Substitutions in a nanobody designed against a Fulvivirga response regulator

The target is a LytR/AlgR family response regulator transcription factor from Fulvivirga, possibly a single domain of it.

Target sequence: MSENFETTFIKSGTEIIRINFADILYLEGMKDYVRFHLNDNKHIAYYTLKSLIEKLPDDFMRVHQSYIVNINKIEKIKDYHIYIKDKVIPISKSYRDCLKGRVSKHFL

Starting nanobody (VHH), numbered sequentially: QVQLVESGGGLVQAGGSLRLSCAASGYLSSETAMGWYRQAPGKERELVAGIILYNDGIYYADSVKGRFTISRDNAKNTVYLQMNSLKPEDTAVYYCAAIDFENDGKEYWGQGTQVTVSS

Computed backbone of the complex, before any changes:
């Protein structure tokens, strides 16, 4: 078994930080900044969710004006809410049909 | 509770310089972005320059790159915007803002200071 080791660099402060896409749980937009939520870490950097979704792998999906989720990290979807670890992320109305289509392709 | 107090605005001729200051009172977490927004009449408020406190990451809008410099005085909890080579299109109300990511992106805003650049 081999894991996907796709990585990217992000500019965070005076550093360029390597991030493995598989370590990203979700992205949170706040004003003109994005917070990258990883398993045990987080990074704040100047990005927009709109620009990031164009550069992220197909495993990432925008589900809310303020959230992009890693579909591989979703634990549960209930009542138009996504559960990733301790975080509950709402799915806004305009994104519900797209998410439904994506998830339907991954049923057993 | 955090309060932001701005100073340094005014009237200046094109090509001139101004230095804005923003003093923060109260506690700001290291996961805070501080910076300057501006709003010209009939326009939306836009981010001009920002600095992330824990890693000193700096942003400039394309329209001000090379002319404006954001800086921070750690000892005084103060953020500055040095504005050089000012143009009439820089005329706006300038607002200091702090966005505290530790507290769910809580926003703190200054009162705004007018910058007017005459031709």
């Amino acid at each position: 078994m081999s894991e996907n080791f796709e990585t990217t660099f992000i500019k965070s402060g005076t550093e360029i930080i390597r991030i493995n896409f598989a370590d990203i749980l979700y992205l949170e937009g706040m004003k003109d900044y994005v917070r990258f939520h990883l398993n045990d870490n987080k990074h704040i950097a100047y990005y927009t969710l709109k620009s990031l979704i164009e550069k992220l792998p197909d495993d990432f999906m925008r589900v809310h004006q303020s959230y992009i989720v890693n579909i591989n990290k979703i634990e549960k979807i209930k009542d138009y809410h996504i559960y990733i670890k301790d975080k509950v992320i709402p799915i806004s109305k305009s994104y519900r049909d797209c998410l439904k289509g994506r998830v339907s392709k991954h049923f057993l | 509770q955090v309060q932001l107090v701005e100073s340094g605005g005014g009237l200046v001729q094109a090509g001139g310089s101004l230095r804005l200051s923003c003093a923060a009172s109260g506690y700001l977490s290291s996961e805070t972005a501080m910076g300057w927004y501006r709003q010209a009449p009939g326009k939306e408020r836009e981010l001009v320059a920002g600095i992330i406190l824990y890693n000193d990451g700096i942003y400039y809008a394309d329209s001000v790159k090379g002319r404006f410099t954001i800086s921070r005085d750690n000892a005084k909890n103060t953020v500055y915007l040095q504005m050089n080579s000012l143009k009439p299109e820089d005329t706006a109300v300038y607002y200091c803002a702090a966005i505290d990511f530790e507290n769910d992106g809580k926003e703190y805003w200054g009162q705004g200071t007018q910058v007017t650049v005459s031709s």

All structures and binding outcomes described here are computed predictions, with no experimental measurements behind them.

If Ala33Asn/Glu102Arg is made in the starting binder, predicted binding drops sharply. Binder Ala33, in CDR1, originally rests against target Tyr33, while CDR3 Glu102 only grazes target Arg35 and Lys42. The variant has no reliable modelled pose. Asparagine may crowd the tyrosine, and arginine may be repelled by the basic pair, but these effects cannot be separated.

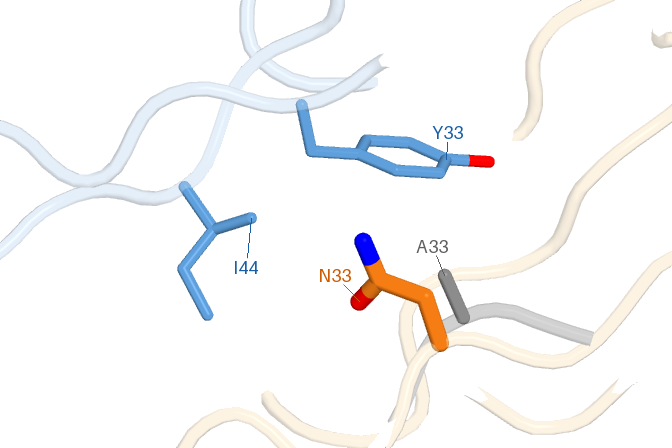
Ala33Asn near target Tyr33 and Ile44, with the old side chain in gray, the new one in orange and target residues in blue. These views use one predicted model apiece and draw its polar contacts as dashes; a bond that most other predictions lack is treated as absent in the text.

The Ala33Leu/Glu107Ile variant is set against the current lead, still the starting design, and its predicted binding is far inferior. Again no dependable pose emerges. Leucine may be too large to sit against target Tyr33, and isoleucine removes the acidic CDR3 side chain that lay along target Lys31.

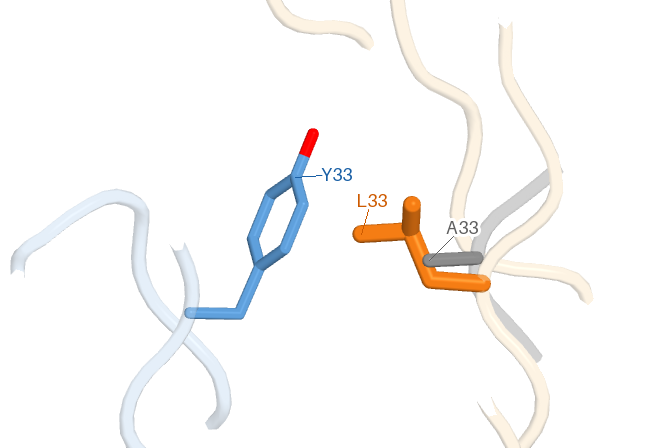
Ala33Leu beside target Tyr33.

After Asp104Ser, predicted binding is essentially unchanged. Both side chains at this CDR3 position only brush target Met30, suggesting that the charge contributes little. The substitution is not retained.

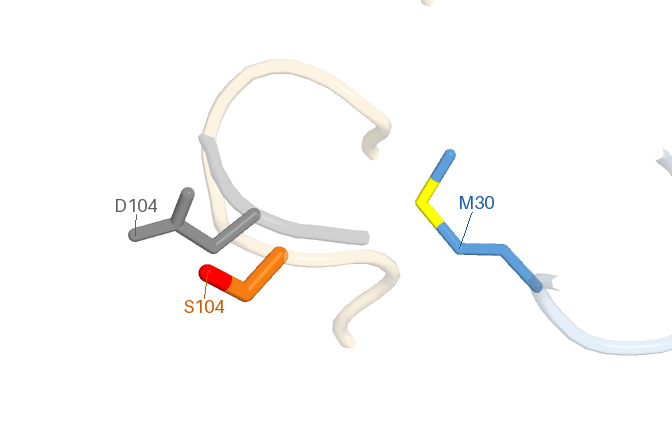
Asp104Ser near target Met30.

According to the prediction, the Glu102Gln variant binds better than the current lead, which it replaces. Glutamate was at the fringe of target Arg35 and Lys42, and the similarly sized, neutral glutamine only skims Arg35. The contacts do not explain the gain.

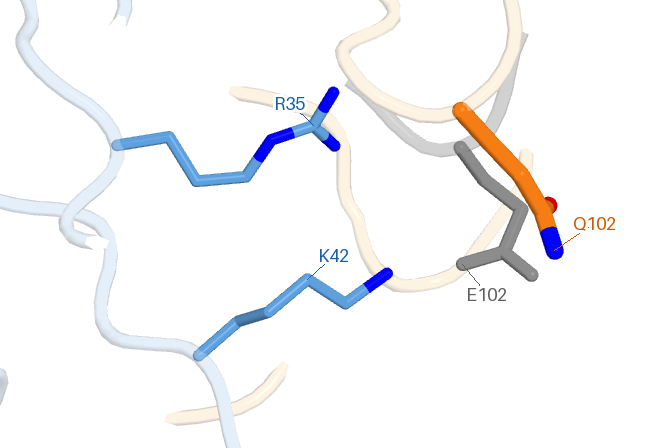
Glu102Gln with target Arg35 and Lys42.

In the Gly57Asn variant, the binder's modelled hold is weaker, so glycine stays. This CDR2 glycine scarcely reaches target Gly13, whereas asparagine hydrogen-bonds to Ser12, including its backbone, and lies against both residues. Binder Asn55, however, loses its packing on Gly13. The new contacts may come at the expense of the loop's existing fit.

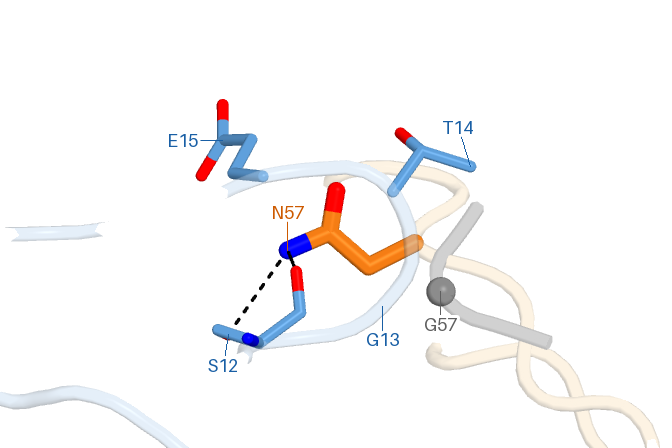
Gly57Asn beside target Ser12, Gly13, Thr14 and Glu15.

Judged against the current lead, the Ile99Leu/Gly105Leu variant's predicted hold is firmer, and both CDR3 substitutions are carried forward. Ile99 rested on target Lys31, and Leu99 also reaches target Met30 and Tyr33. Leu105 lies against target Glu28 and Met30, where glycine made almost no contact. Binder Tyr59 gains a hydrogen bond to the target Gly13 backbone and contact with Tyr33, and binder Phe101 reaches Glu28, although binder Asn55 and Glu107 lose packing. Fuller nonpolar coverage around Met30 plausibly helps, but neither leucine can be credited alone.

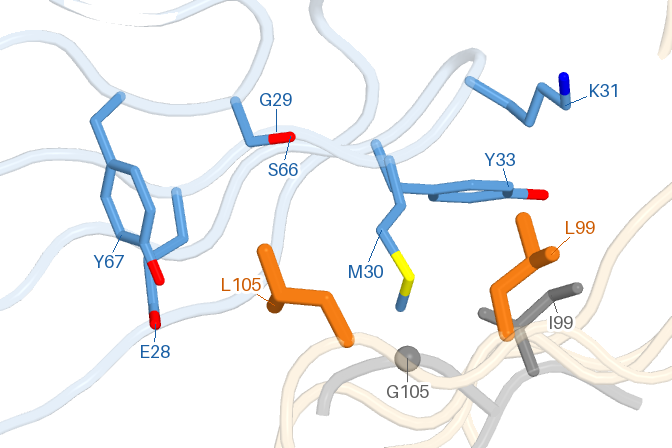
Ile99Leu/Gly105Leu with target Glu28, Met30, Lys31 and Tyr33.

If Gly57Asn is made in this new lead, predicted binding stays about level, and the substitution is not kept. Asparagine again hydrogen-bonds to target Ser12 and meets Gly13, while binder Leu47 and Tyr59 gain contact with target Tyr33 and Gly13, respectively. Binder Asn55 no longer has packing on Gly13 to lose, which may be why the earlier penalty disappears.

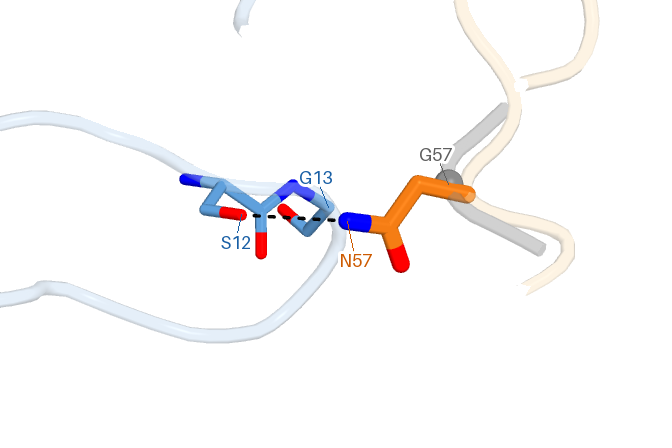
Gly57Asn beside target Ser12 and Gly13.

When the Gly57Ser/Leu99Ile variant is compared with the current lead, its computed binding is markedly inferior. Ser57 only skirts target Ser12 and Gly13, and Ile99 touches the same residues as leucine did. Nearby, however, binder Ile52 and Tyr59 lose target Tyr33, and binder Phe101 loses Met30. Isoleucine branches closer to the backbone and may unsettle neighbouring packing, though the serine could also contribute.

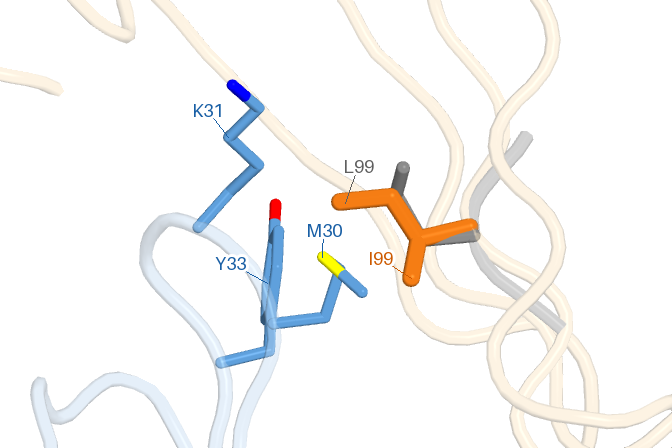
Leu99Ile with target Met30, Lys31 and Tyr33.

Following Asn55Asp/Gln102Asp, predicted binding improves, and this variant becomes the current lead. CDR2 position 55 stays on the margin of target Ser12 and Gly13, but Asp102 forms salt bridges with target Arg35 and Lys42, which glutamine did not. Binder Glu31 gives up its bridge to Lys42, Phe101 loses target Gly29, and Glu107 regains packing on target Lys31. A short acidic side chain facing the basic pair is the likelier source of the gain, although Asp55 is not tested separately.

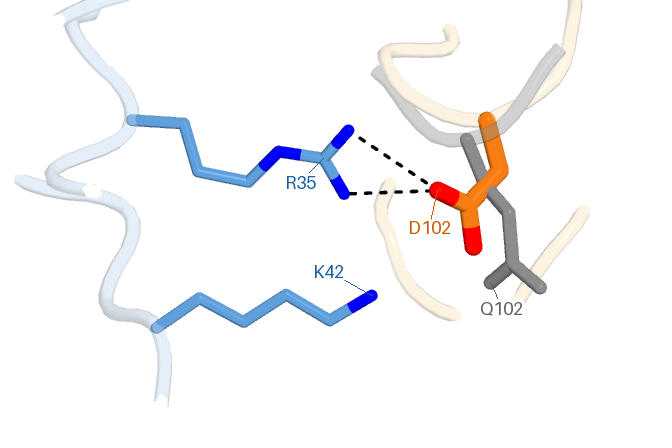
Gln102Asp with target Arg35 and Lys42.

The Leu99Ile/Asp102Glu variant is predicted to bind much worse than the current lead. Glu102 keeps the salt bridges to target Arg35 and Lys42, and Ile99 keeps leucine's partners, yet binder Phe101 again loses target Met30 and Glu107 loses packing on Lys31. The recurring loss at Met30 points toward isoleucine, without excluding a cost from the longer acid.

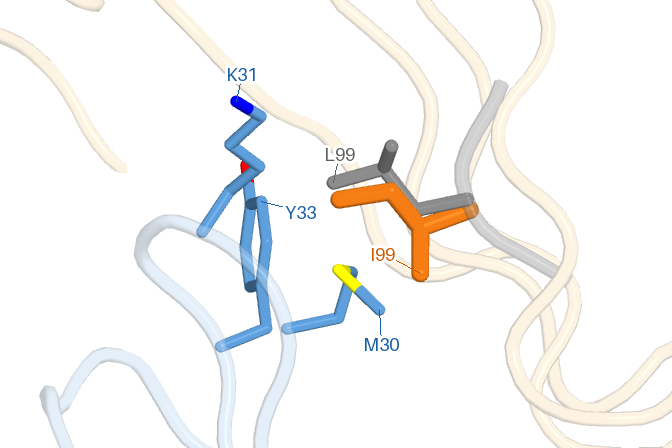
Leu99Ile against target Met30, Lys31 and Tyr33.

In the Ile51Phe/Tyr59Gln variant, the binder's predicted hold is about the same, and neither CDR2 substitution is adopted. Position 51 hardly meets target Tyr33 with either side chain. Gln59 still rests on target Tyr46 but lacks the tyrosine's contact with Tyr33 and hydrogen bond to Gly13, and binder Ile52 and Leu99 also lose Tyr33. Binder Asp55 may compensate by settling against target Gly13 and hydrogen-bonding to the Thr14 backbone.

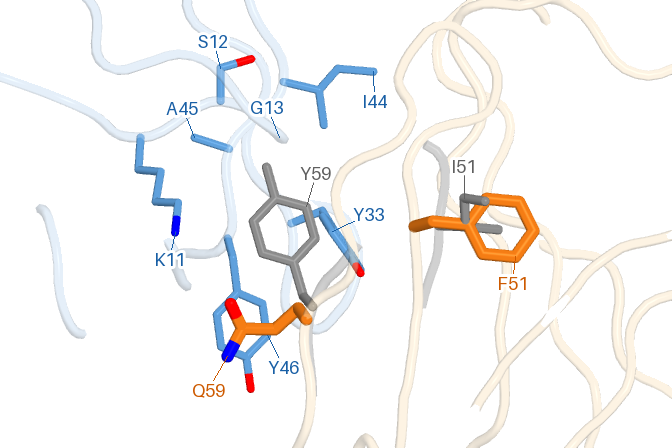
Ile51Phe/Tyr59Gln with target Gly13, Tyr33 and Tyr46.

Relative to the current lead, the Tyr54Trp/Asp55Thr variant's modelled hold is looser. Binder Tyr54, in CDR2, lies against target Ile44 and hydrogen-bonds to its backbone. Neither Trp54 nor Thr55 maintains a contact, although binder Phe101 regains target Gly29. Since Asp55 was peripheral, the likelier cost is losing the tyrosine, whose reach and hydroxyl group tryptophan does not reproduce.

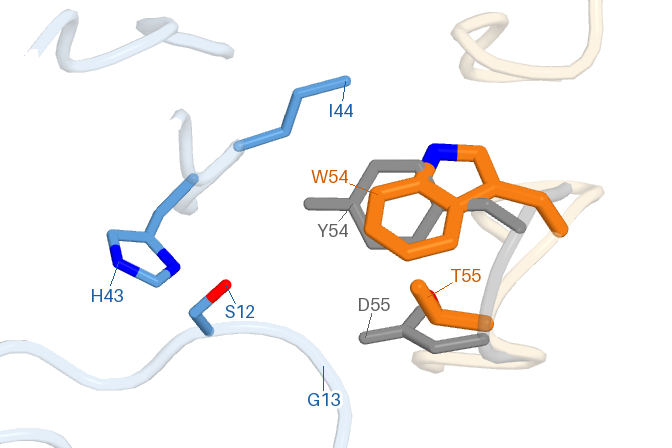
Tyr54Trp/Asp55Thr near target Ser12, Gly13, His43 and Ile44.

If Tyr54Glu/Leu99Ile is made in the current lead, predicted binding goes down. Glu54 has no lasting contact with the target, consistent with a charged side chain being a poor partner for Ile44. Ile99 retains leucine's partners, but binder Ile52, Phe101 and Glu107 lose packing on target Tyr33, Met30 and Lys31, respectively. Either substitution could be responsible.

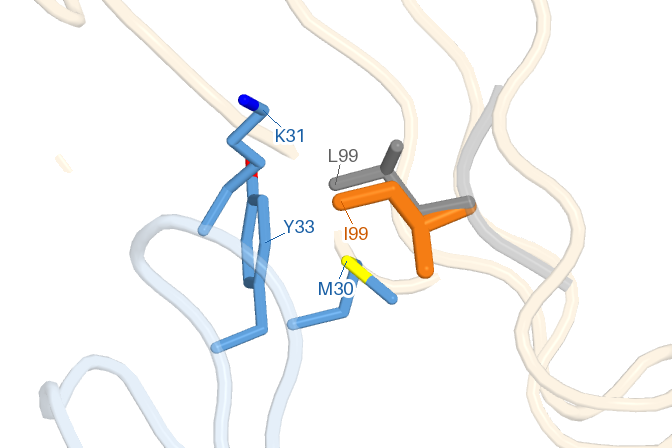
Leu99Ile beside target Met30, Lys31 and Tyr33.

The Ala33Phe/Asp102Ser variant is set against the current lead, and its computed binding is far inferior. No trustworthy pose is obtained. Serine cannot form the aspartate's salt bridges to target Arg35 and Lys42, and phenylalanine probably crowds target Tyr33. Each enlargement of binder Ala33 has accompanied the loss of a clear pose, though always alongside another substitution.

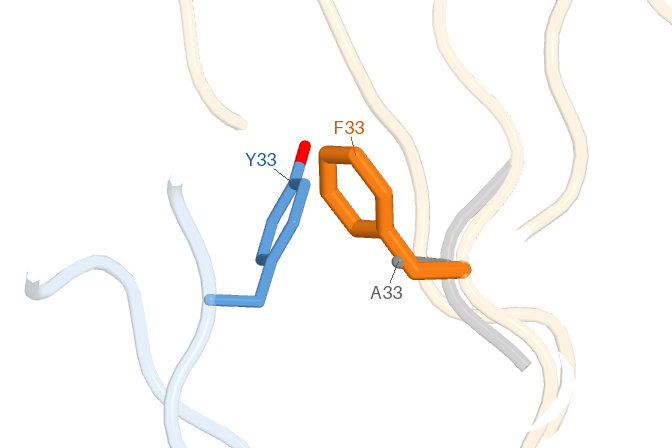
Ala33Phe near target Tyr33, with the variant superimposed on the earlier design's pose.

After Leu99Phe/Phe101Ser, predicted binding is greatly reduced, and the binder's placement becomes uncertain. In the current lead, binder Phe101 spans target Glu28, Met30, Tyr33, Val34, Arg35 and Ile44, with a backbone hydrogen bond to Arg35. Serine is too small to cover that surface, and a rigid ring at position 99 may not fit where leucine meets target Met30, Lys31 and Tyr33.

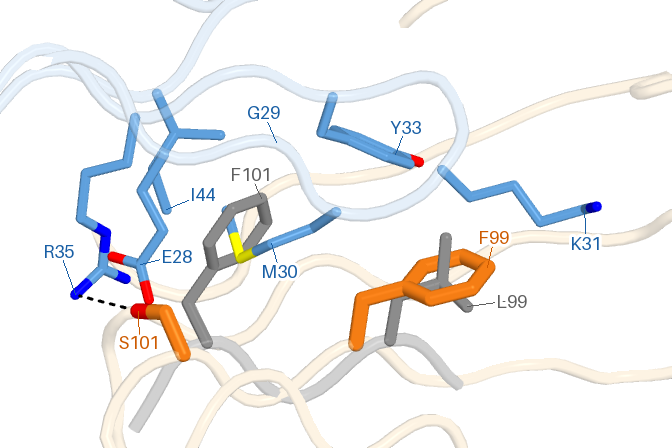
Leu99Phe/Phe101Ser with target Met30, Lys31, Tyr33, Arg35 and Ile44.

According to the prediction, the Phe101Met/Glu107Asp variant binds far worse than the current lead. Met101 keeps the backbone hydrogen bond and much of the packing, adding target Gly29 but losing Glu28 and Tyr33. Asp107 preserves the salt bridge to target Lys31, but its packing shifts from that lysine to Met30. A flexible chain may replace the flat ring poorly, although the shorter acid may share responsibility.

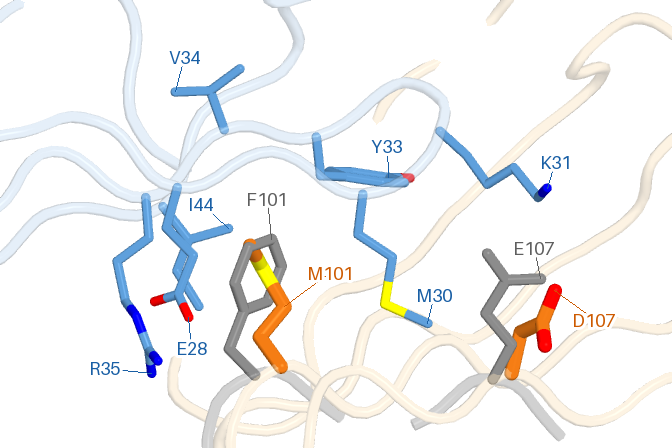
Phe101Met/Glu107Asp with target Glu28, Met30, Lys31, Tyr33 and Arg35.

The best design overall carries Asn55Asp/Ile99Leu/Glu102Asp/Gly105Leu relative to the start. It is predicted to bind far better than the starting nanobody, and its interface is modelled with confidence.

Final sequence: QVQLVESGGGLVQAGGSLRLSCAASGYLSSETAMGWYRQAPGKERELVAGIILYDDGIYYADSVKGRFTISRDNAKNTVYLQMNSLKPEDTAVYYCAALDFDNDLKEYWGQGTQVTVSS

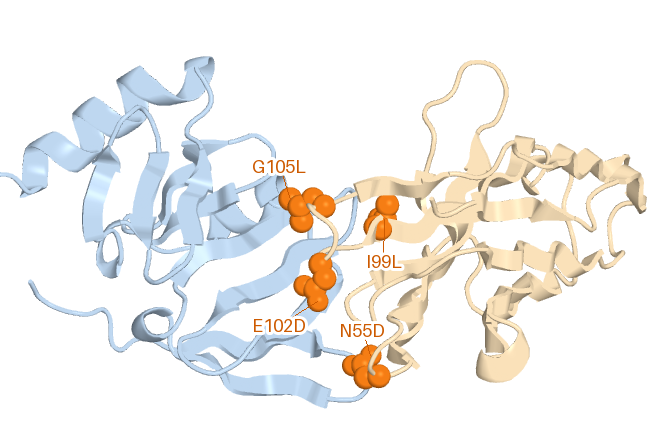
The final complex, with the target in pale blue, the binder in pale orange and side chains that differ from the start as orange spheres.

The predictions favor a binder that covers the target surface around Met30, Tyr33 and Ile44 with closely fitting nonpolar side chains: an aromatic ring at binder position 101, leucines at 99 and 105, isoleucine at 52 and a small alanine at 33. Binder Tyr54 adds packing and a hydrogen bond at target Ile44, while binder Tyr59 appears more replaceable. Acidic binder residues meet the target's basic ones, with Asp102 bridging Arg35 and Lys42, Glu31 pairing with Arg35, and Glu107 with Lys31. The binder framework completes the interface, with Tyr37 and Leu47 at target Asp32, Leu47 also at Tyr46, and Trp109 at Lys31.

The predictions disfavor enlarging binder Ala33, replacing Phe101 or Tyr54, and putting isoleucine or phenylalanine at position 99, although all of this evidence comes from paired substitutions. Extra hydrogen bonds from binder position 57 bring no predicted benefit, and preserving a salt bridge does not ensure a good outcome when the surrounding packing changes.